Designing a nanobody against a bacterial DUF6398 protein

The target is a bacterial DUF6398 domain-containing protein: MPKRSSSLQVPKEMQARFQEITHLTDTFSQQSLHEEYAQLCRELTATLCRKRPSPLARGKAPTWACGIIHALGMVNFLFDASQTPHIAASQIWEYFDLSSSTMQAKSKQIRDLLGMYPMDPDWSIPSMIDKNPLIWMLEVNGLIIDVRQAPREIQEAAFRQGLIPYIPDPDQ

The starting nanobody, numbered sequentially along its chain: DVQLVESGGGLVQPGGSLRLSCAASESPIRLVAVAWYRQGPGEQRELVAVITSDGSAQYADSVKGRFTISRDNAKNMVYLLMSNLRPEDTAVYYCNRPAGKPWGQGTQVTVSS

Every structure and outcome here is computed, and none is measured.

1. Problem: The binder's Val32 (CDR1) lies against target residues 137–139 and Ile144. In CDR3, Arg97 meets target residues 162–165, and Gly100's backbone hydrogen-bonds to target Tyr117. How does Val32Trp + Arg97Met + Gly100Leu affect predicted binding? Solution: Very negatively, so the start remains the incumbent, the best design so far. No reliable bound arrangement emerges, leaving the cause open.

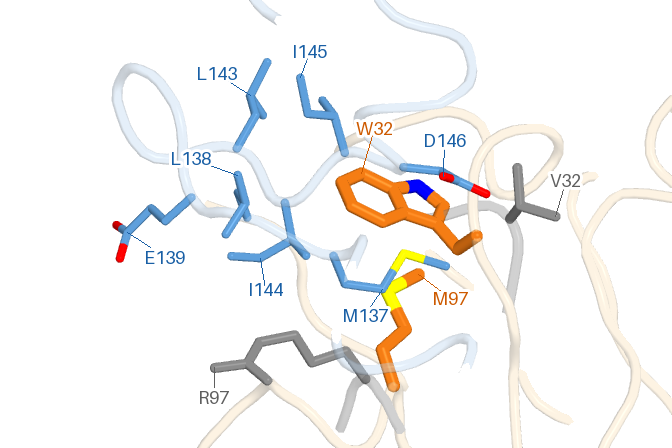
Val32Trp and Arg97Met near target Met137, Leu138 and Glu139, with old side chains gray, new ones orange and target residues blue. These views use one predicted model apiece and draw its polar contacts as dashes; a bond that most other predictions lack is treated as absent in the text.

2. Problem: In CDR1, Ile29 touches target Leu138, Val140 and Leu163, and Leu31 shares Leu163. Would Ile29Leu + Leu31Val + Gly100Tyr be preferred over the incumbent? Solution: No, the incumbent is predicted to bind far better. Leu29 trades target Leu138 for Ala158, Val31 only grazes the surface, and Tyr100 meets target Gly162. Looser hydrophobic packing by CDR1 may contribute.

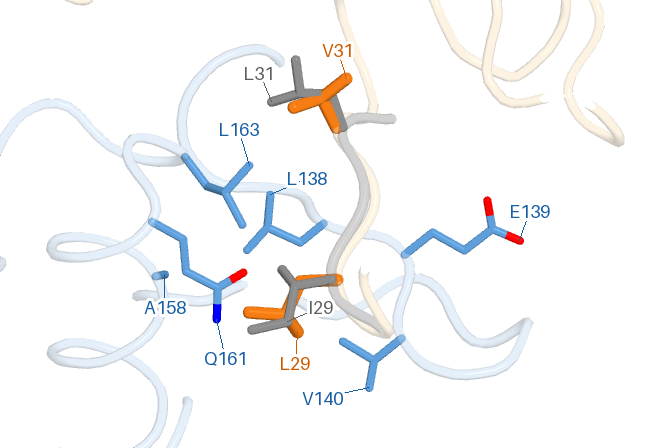
Ile29Leu and Leu31Val beside target Leu138, Val140, Ala158 and Leu163.

3. Problem: Ala99, in CDR3, rests on target Met119 and Ile135, while Arg97 hydrogen-bonds to the backbone of target Gly162. Verdict on Ile29Thr + Arg97Lys + Ala99Phe? Solution: Strongly detrimental in the prediction. Thr29 keeps its neighbors and Phe99 adds target Ser124 and Ile129, but Lys97 loses target Ile164 and Pro165. That loss, or polar threonine on a greasy patch, could outweigh the ring's gains.

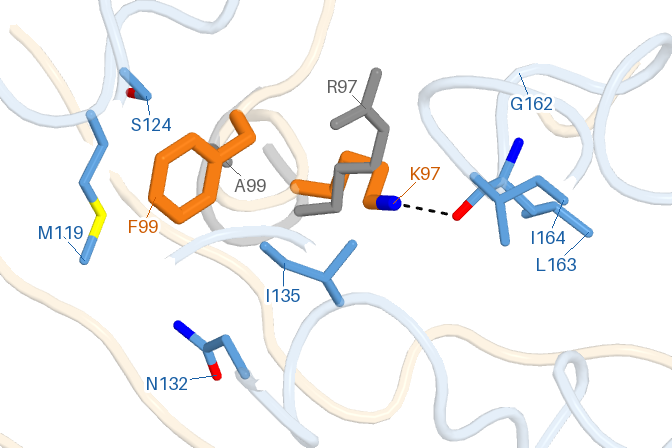
Ala99Phe and Arg97Lys with target Met119, Ser124, Ile135 and Leu163.

4. Problem: Arg30 (CDR1) pairs backbones with target Glu139, and Ser53 (CDR2) brushes Glu139 and Ile144. Is predicted binding gained or reduced with Arg30Ser + Ser53Arg + Ala99Ser? Solution: Greatly reduced. The complex is too uncertain to interpret, though serine at 99 would plausibly suit its hydrophobic neighbors poorly.

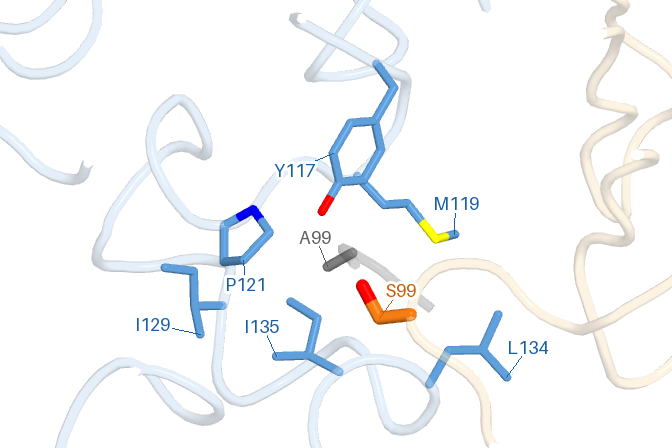
Ala99Ser near target Met119, Ile129 and Ile135.

5. Problem: Pro28, in CDR1, shares a backbone hydrogen bond with target Asn141, while Ala99 and Gly100 face target Met119 and Tyr117. Does Pro28Glu + Ala99Gly + Gly100Arg undermine what the incumbent does well? Solution: Yes, severely, by prediction. The binder finds no convincing placement. Removing proline and adding glycine might loosen both loops.

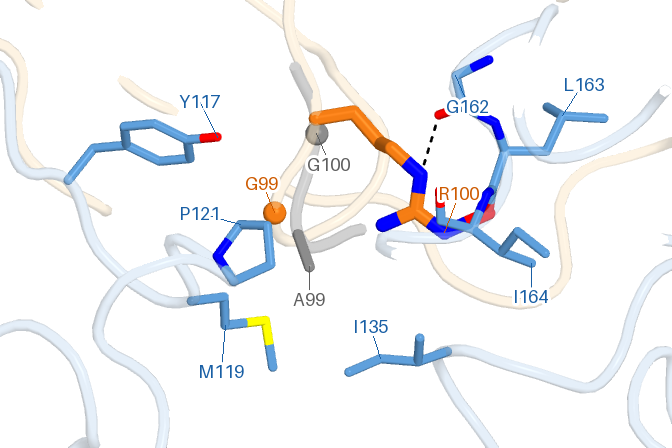
Gly100Arg and Ala99Gly near target Tyr117, Met119 and Ile135.

6. Problem: Arg30, Val32 and Ser53 all border target Glu139. How does Arg30His + Val32Leu + Ser53Val affect predicted binding? Solution: Negatively, so the incumbent stays. His30 touches Glu139 without the backbone bond, Leu32 retains only target Leu138, and Val53 makes marginal contact. A weaker hold on this target strand is a likely reason.

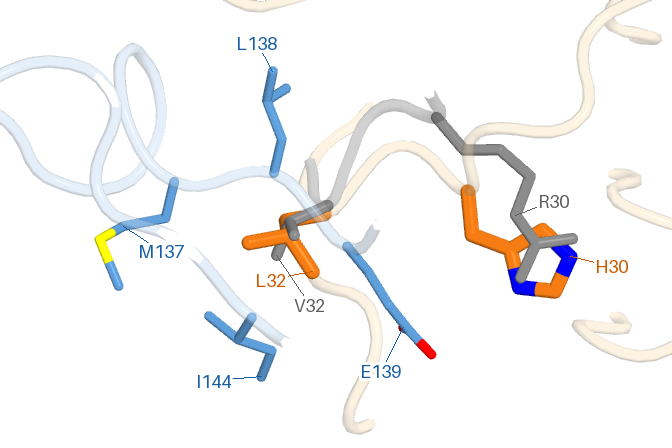
Val32Leu and Arg30His along target Met137, Leu138, Glu139 and Ile144.

7. Problem: Leu31 leans on target Leu163, Gly100 bonds to target Tyr117, and Val50 (CDR2) has no lasting target contact. Would Leu31Gly + Val50Asn + Gly100Ser be preferred? Solution: No, the incumbent's predicted binding is far better. Without a trustworthy complex the cause is unclear, although glycine at 31 removes a hydrophobic side chain.

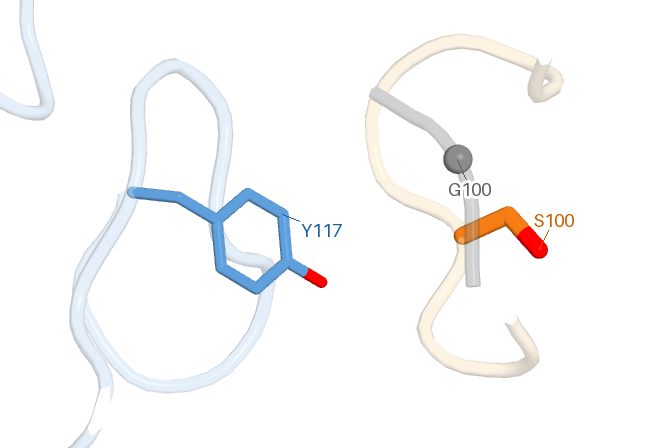
Gly100Ser beside target Tyr117.

8. Problem: Ile29 sits on target Leu138, Val140 and Leu163, Ala33 (CDR1) skims target Leu134, and Ala99 touches target Met119 and Ile135. Verdict on Ile29Trp + Ala33Ser + Ala99Tyr? Solution: Beneficial in the prediction, and this becomes the incumbent. Trp29 adds target Ala158, while Ser33 still skims Leu134. Tyr99 pairs backbones with Met119 and extends to target Pro121, Ser124 and Ile129. The rings probably cover hydrophobic surface that smaller residues leave exposed, though this trial cannot divide the credit.

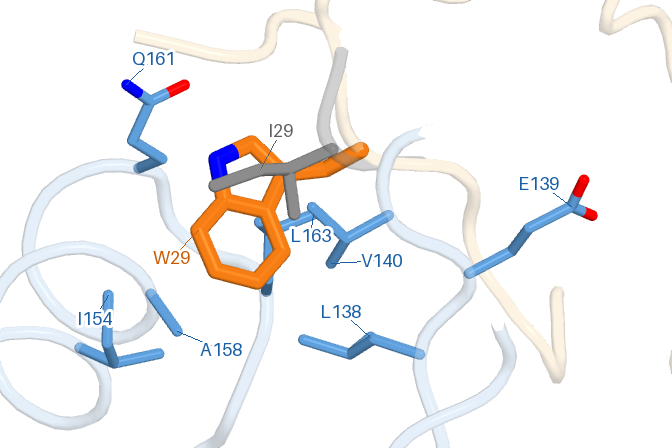
Ile29Trp among target Leu138, Val140, Ala158 and Leu163.

9. Problem: Arg30 holds target Glu139, Ala57 (CDR2) makes no stable contact, and Gly100 now only brushes target Tyr117 and Pro121. Is predicted binding gained or reduced with Arg30Lys + Ala57Thr + Gly100Ile? Solution: Gained, and all three carry forward. Lys30 preserves the backbone bond, Thr57 stays uninvolved, and Ile100 settles against target Ile164 and Pro165. Ser33 also gains a hydrogen bond to target Leu134's backbone. Isoleucine's new hydrophobic contact is a plausible source of the improvement.

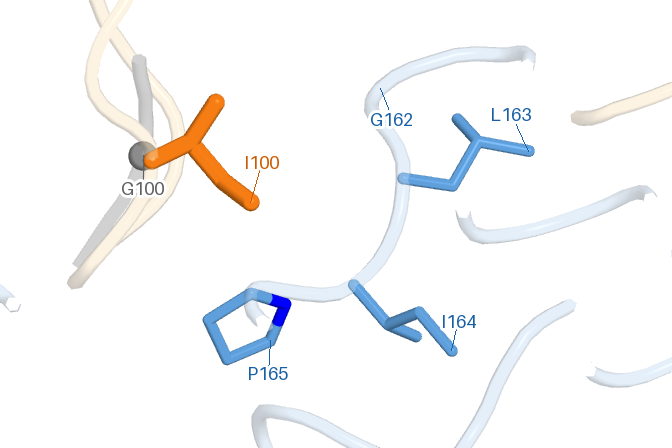
Gly100Ile next to target Ile164 and Pro165.

10. Problem: Tyr99 spans target Met119, Pro121, Ser124, Ile129, Ile135 and Pro165, with a backbone bond to Met119. Does Tyr99Ala undermine the incumbent? Solution: Yes, predicted binding falls sharply. Ala99 reaches only Ile135. This lone change shows that tyrosine matters here, probably because a methyl group cannot fill the same space.

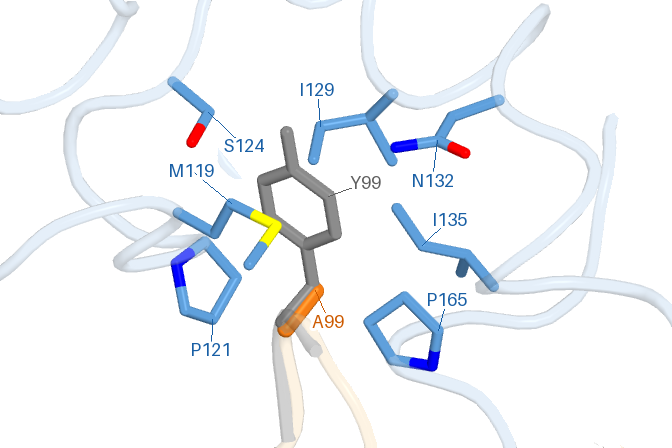
Tyr99Ala amid target Met119, Ser124, Ile129 and Ile135.

11. Problem: Pro28 now grazes target residues 139–141, Arg97 rests on target Leu163, and Tyr99 occupies the site around target Met119. How does Pro28Leu + Arg97Phe + Tyr99Met affect predicted binding? Solution: Very negatively. Leu28 has no persistent contact, and Phe97 keeps Leu163. Met99 retains most of tyrosine's neighbors but loses target Pro165 and the backbone bond. These modest differences do not fully explain so large a drop.

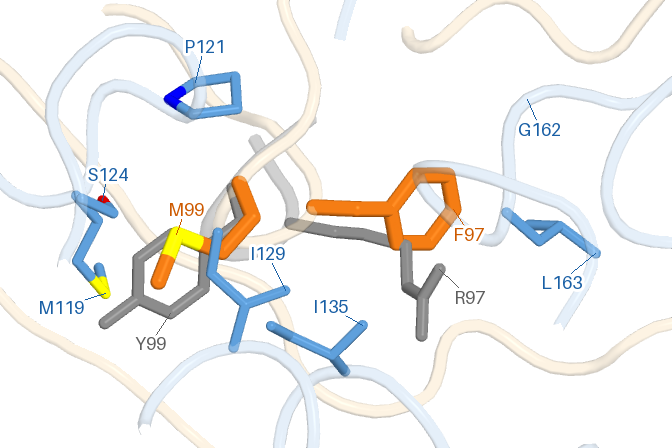
Tyr99Met and Arg97Phe with target Met119, Ile129, Ile135 and Leu163.

12. Problem: Val32 touches target Met137 and Leu138, with Arg97 and Tyr99 placed as before. Would Val32Thr + Arg97Tyr + Tyr99Leu be preferred? Solution: No, the incumbent is expected to bind far better. No dependable binding mode appears. Losing Tyr99 may contribute, but the other changes could too.

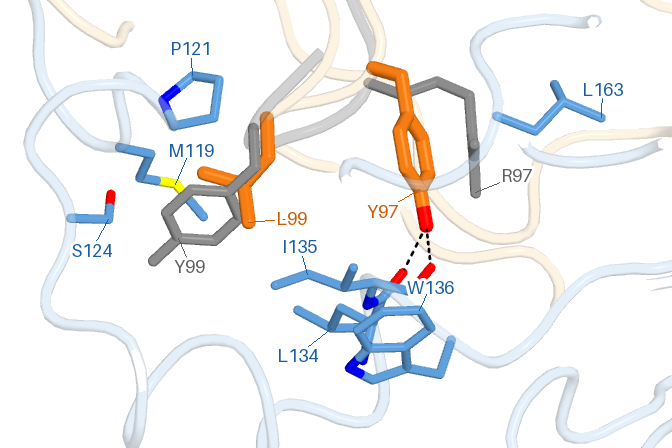
Tyr99Leu and Arg97Tyr near target Met119, Ile135 and Leu163.

13. Problem: Trp29 covers target Leu138, Val140, Ala158 and Leu163, while Lys30 and Ser33 bond to the backbones of target Glu139 and Leu134. Verdict on Trp29Ile + Lys30Arg + Ser33Ala, which restores the starting CDR1? Solution: Detrimental, as modelled. Ile29 loses Leu138 and Ala158, and Ala33 touches Leu134 without the hydrogen bond. Arg30 gains a salt bridge to Glu139, which apparently cannot compensate.

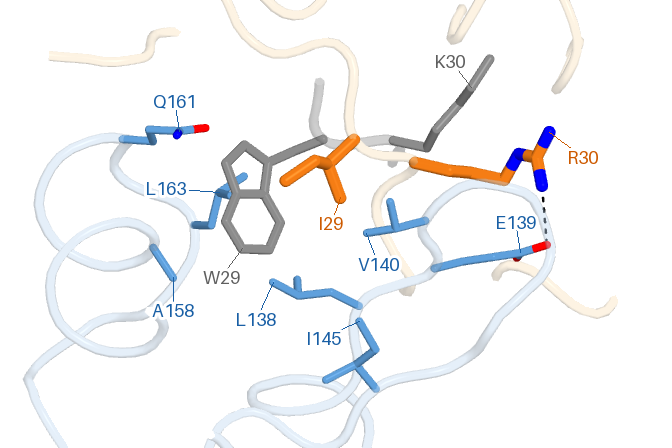
Trp29Ile and Lys30Arg beside target Leu138, Glu139, Ala158 and Leu163.

14. Problem: Pro98, in CDR3, lies against target Met119. Is predicted binding gained or reduced with Pro98Leu? Solution: Gained, making this the incumbent. Leu98 keeps Met119 and adds target Ile135, probably because its longer side chain reaches further across the hydrophobic patch. Ser33's bond to target Leu134 disappears, so that bond seems dispensable.

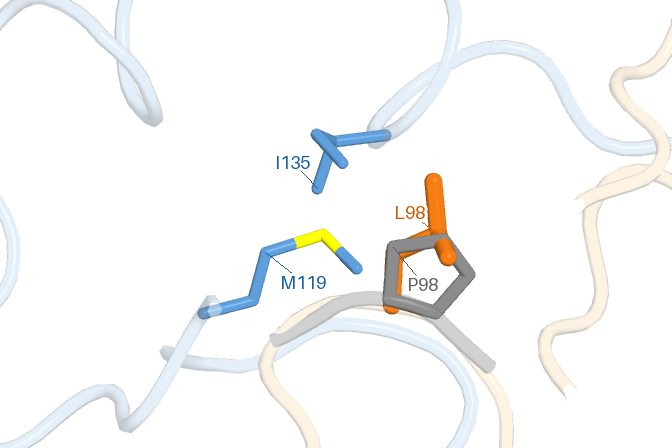
Pro98Leu with target Met119 and Ile135.

15. Problem: Thr52 (CDR2) touches target Leu134, while Leu98 and Tyr99 share target Met119 and Ile135. Does Thr52Ile + Leu98Ser + Tyr99Arg undermine the incumbent? Solution: Yes, the predicted loss is large, and the binder's position becomes uncertain. A small polar residue and a charged one are likely poor matches for this greasy surface.

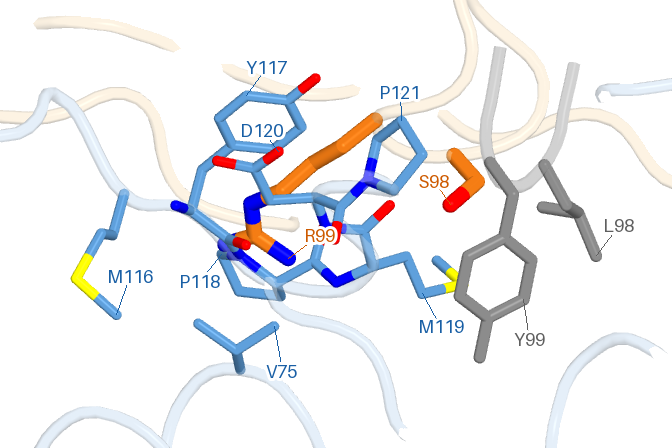
Tyr99Arg and Leu98Ser, laid onto the earlier design's pose, near target Tyr117, Pro118, Met119 and Pro121.

The best design overall comes from trial 14 and carries Ile29Trp + Arg30Lys + Ala33Ser + Ala57Thr + Pro98Leu + Ala99Tyr + Gly100Ile. Its modelled interface is confident, and it is predicted to bind far better than the start.

Its sequence: DVQLVESGGGLVQPGGSLRLSCAASESPWKLVSVAWYRQGPGEQRELVAVITSDGSTQYADSVKGRFTISRDNAKNMVYLLMSNLRPEDTAVYYCNRLYIKPWGQGTQVTVSS

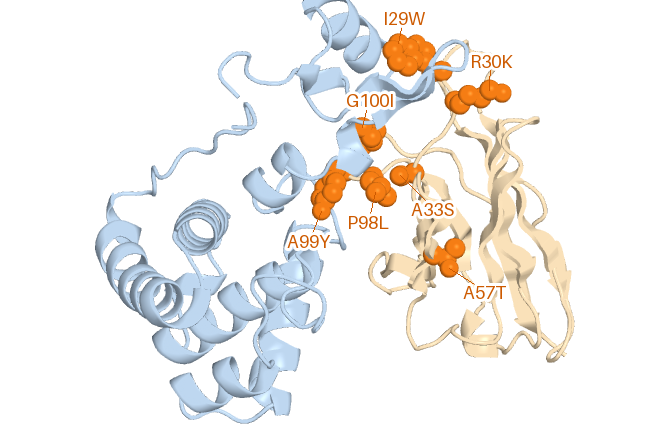
The final complex, with the target pale blue, the binder pale orange and side chains that differ from the start as orange spheres.

What does this target want? The predictions favor substantial hydrophobic side chains on two patches. Around target Met119, Ile129 and Ile135, they favor leucine at binder position 98 and tyrosine at 99, the two choices tested alone, with Ile100 alongside on target Ile164 and Pro165. On target Leu138, Val140, Ala158 and Leu163, they favor tryptophan at 29, though only ever in company with other changes.

Polar contacts frame these patches: Lys30's backbone pairs with target Glu139, Arg97 bonds to target Gly162, and Lys101 forms a salt bridge with target Asp122. The framework contributes too, with Tyr37, Leu47 and Trp103 around target Tyr117 and Pro118, and Gln44 bonding to target Arg111 and Asp112.

The predictions argue against shrinking position 99 and, less directly, against small polar or charged residues at 98 and 99. Bulk alone is no guarantee: every trial replacing Pro28, Leu31, Val32 or Arg97 fares worse, even with larger side chains, although none isolates those positions.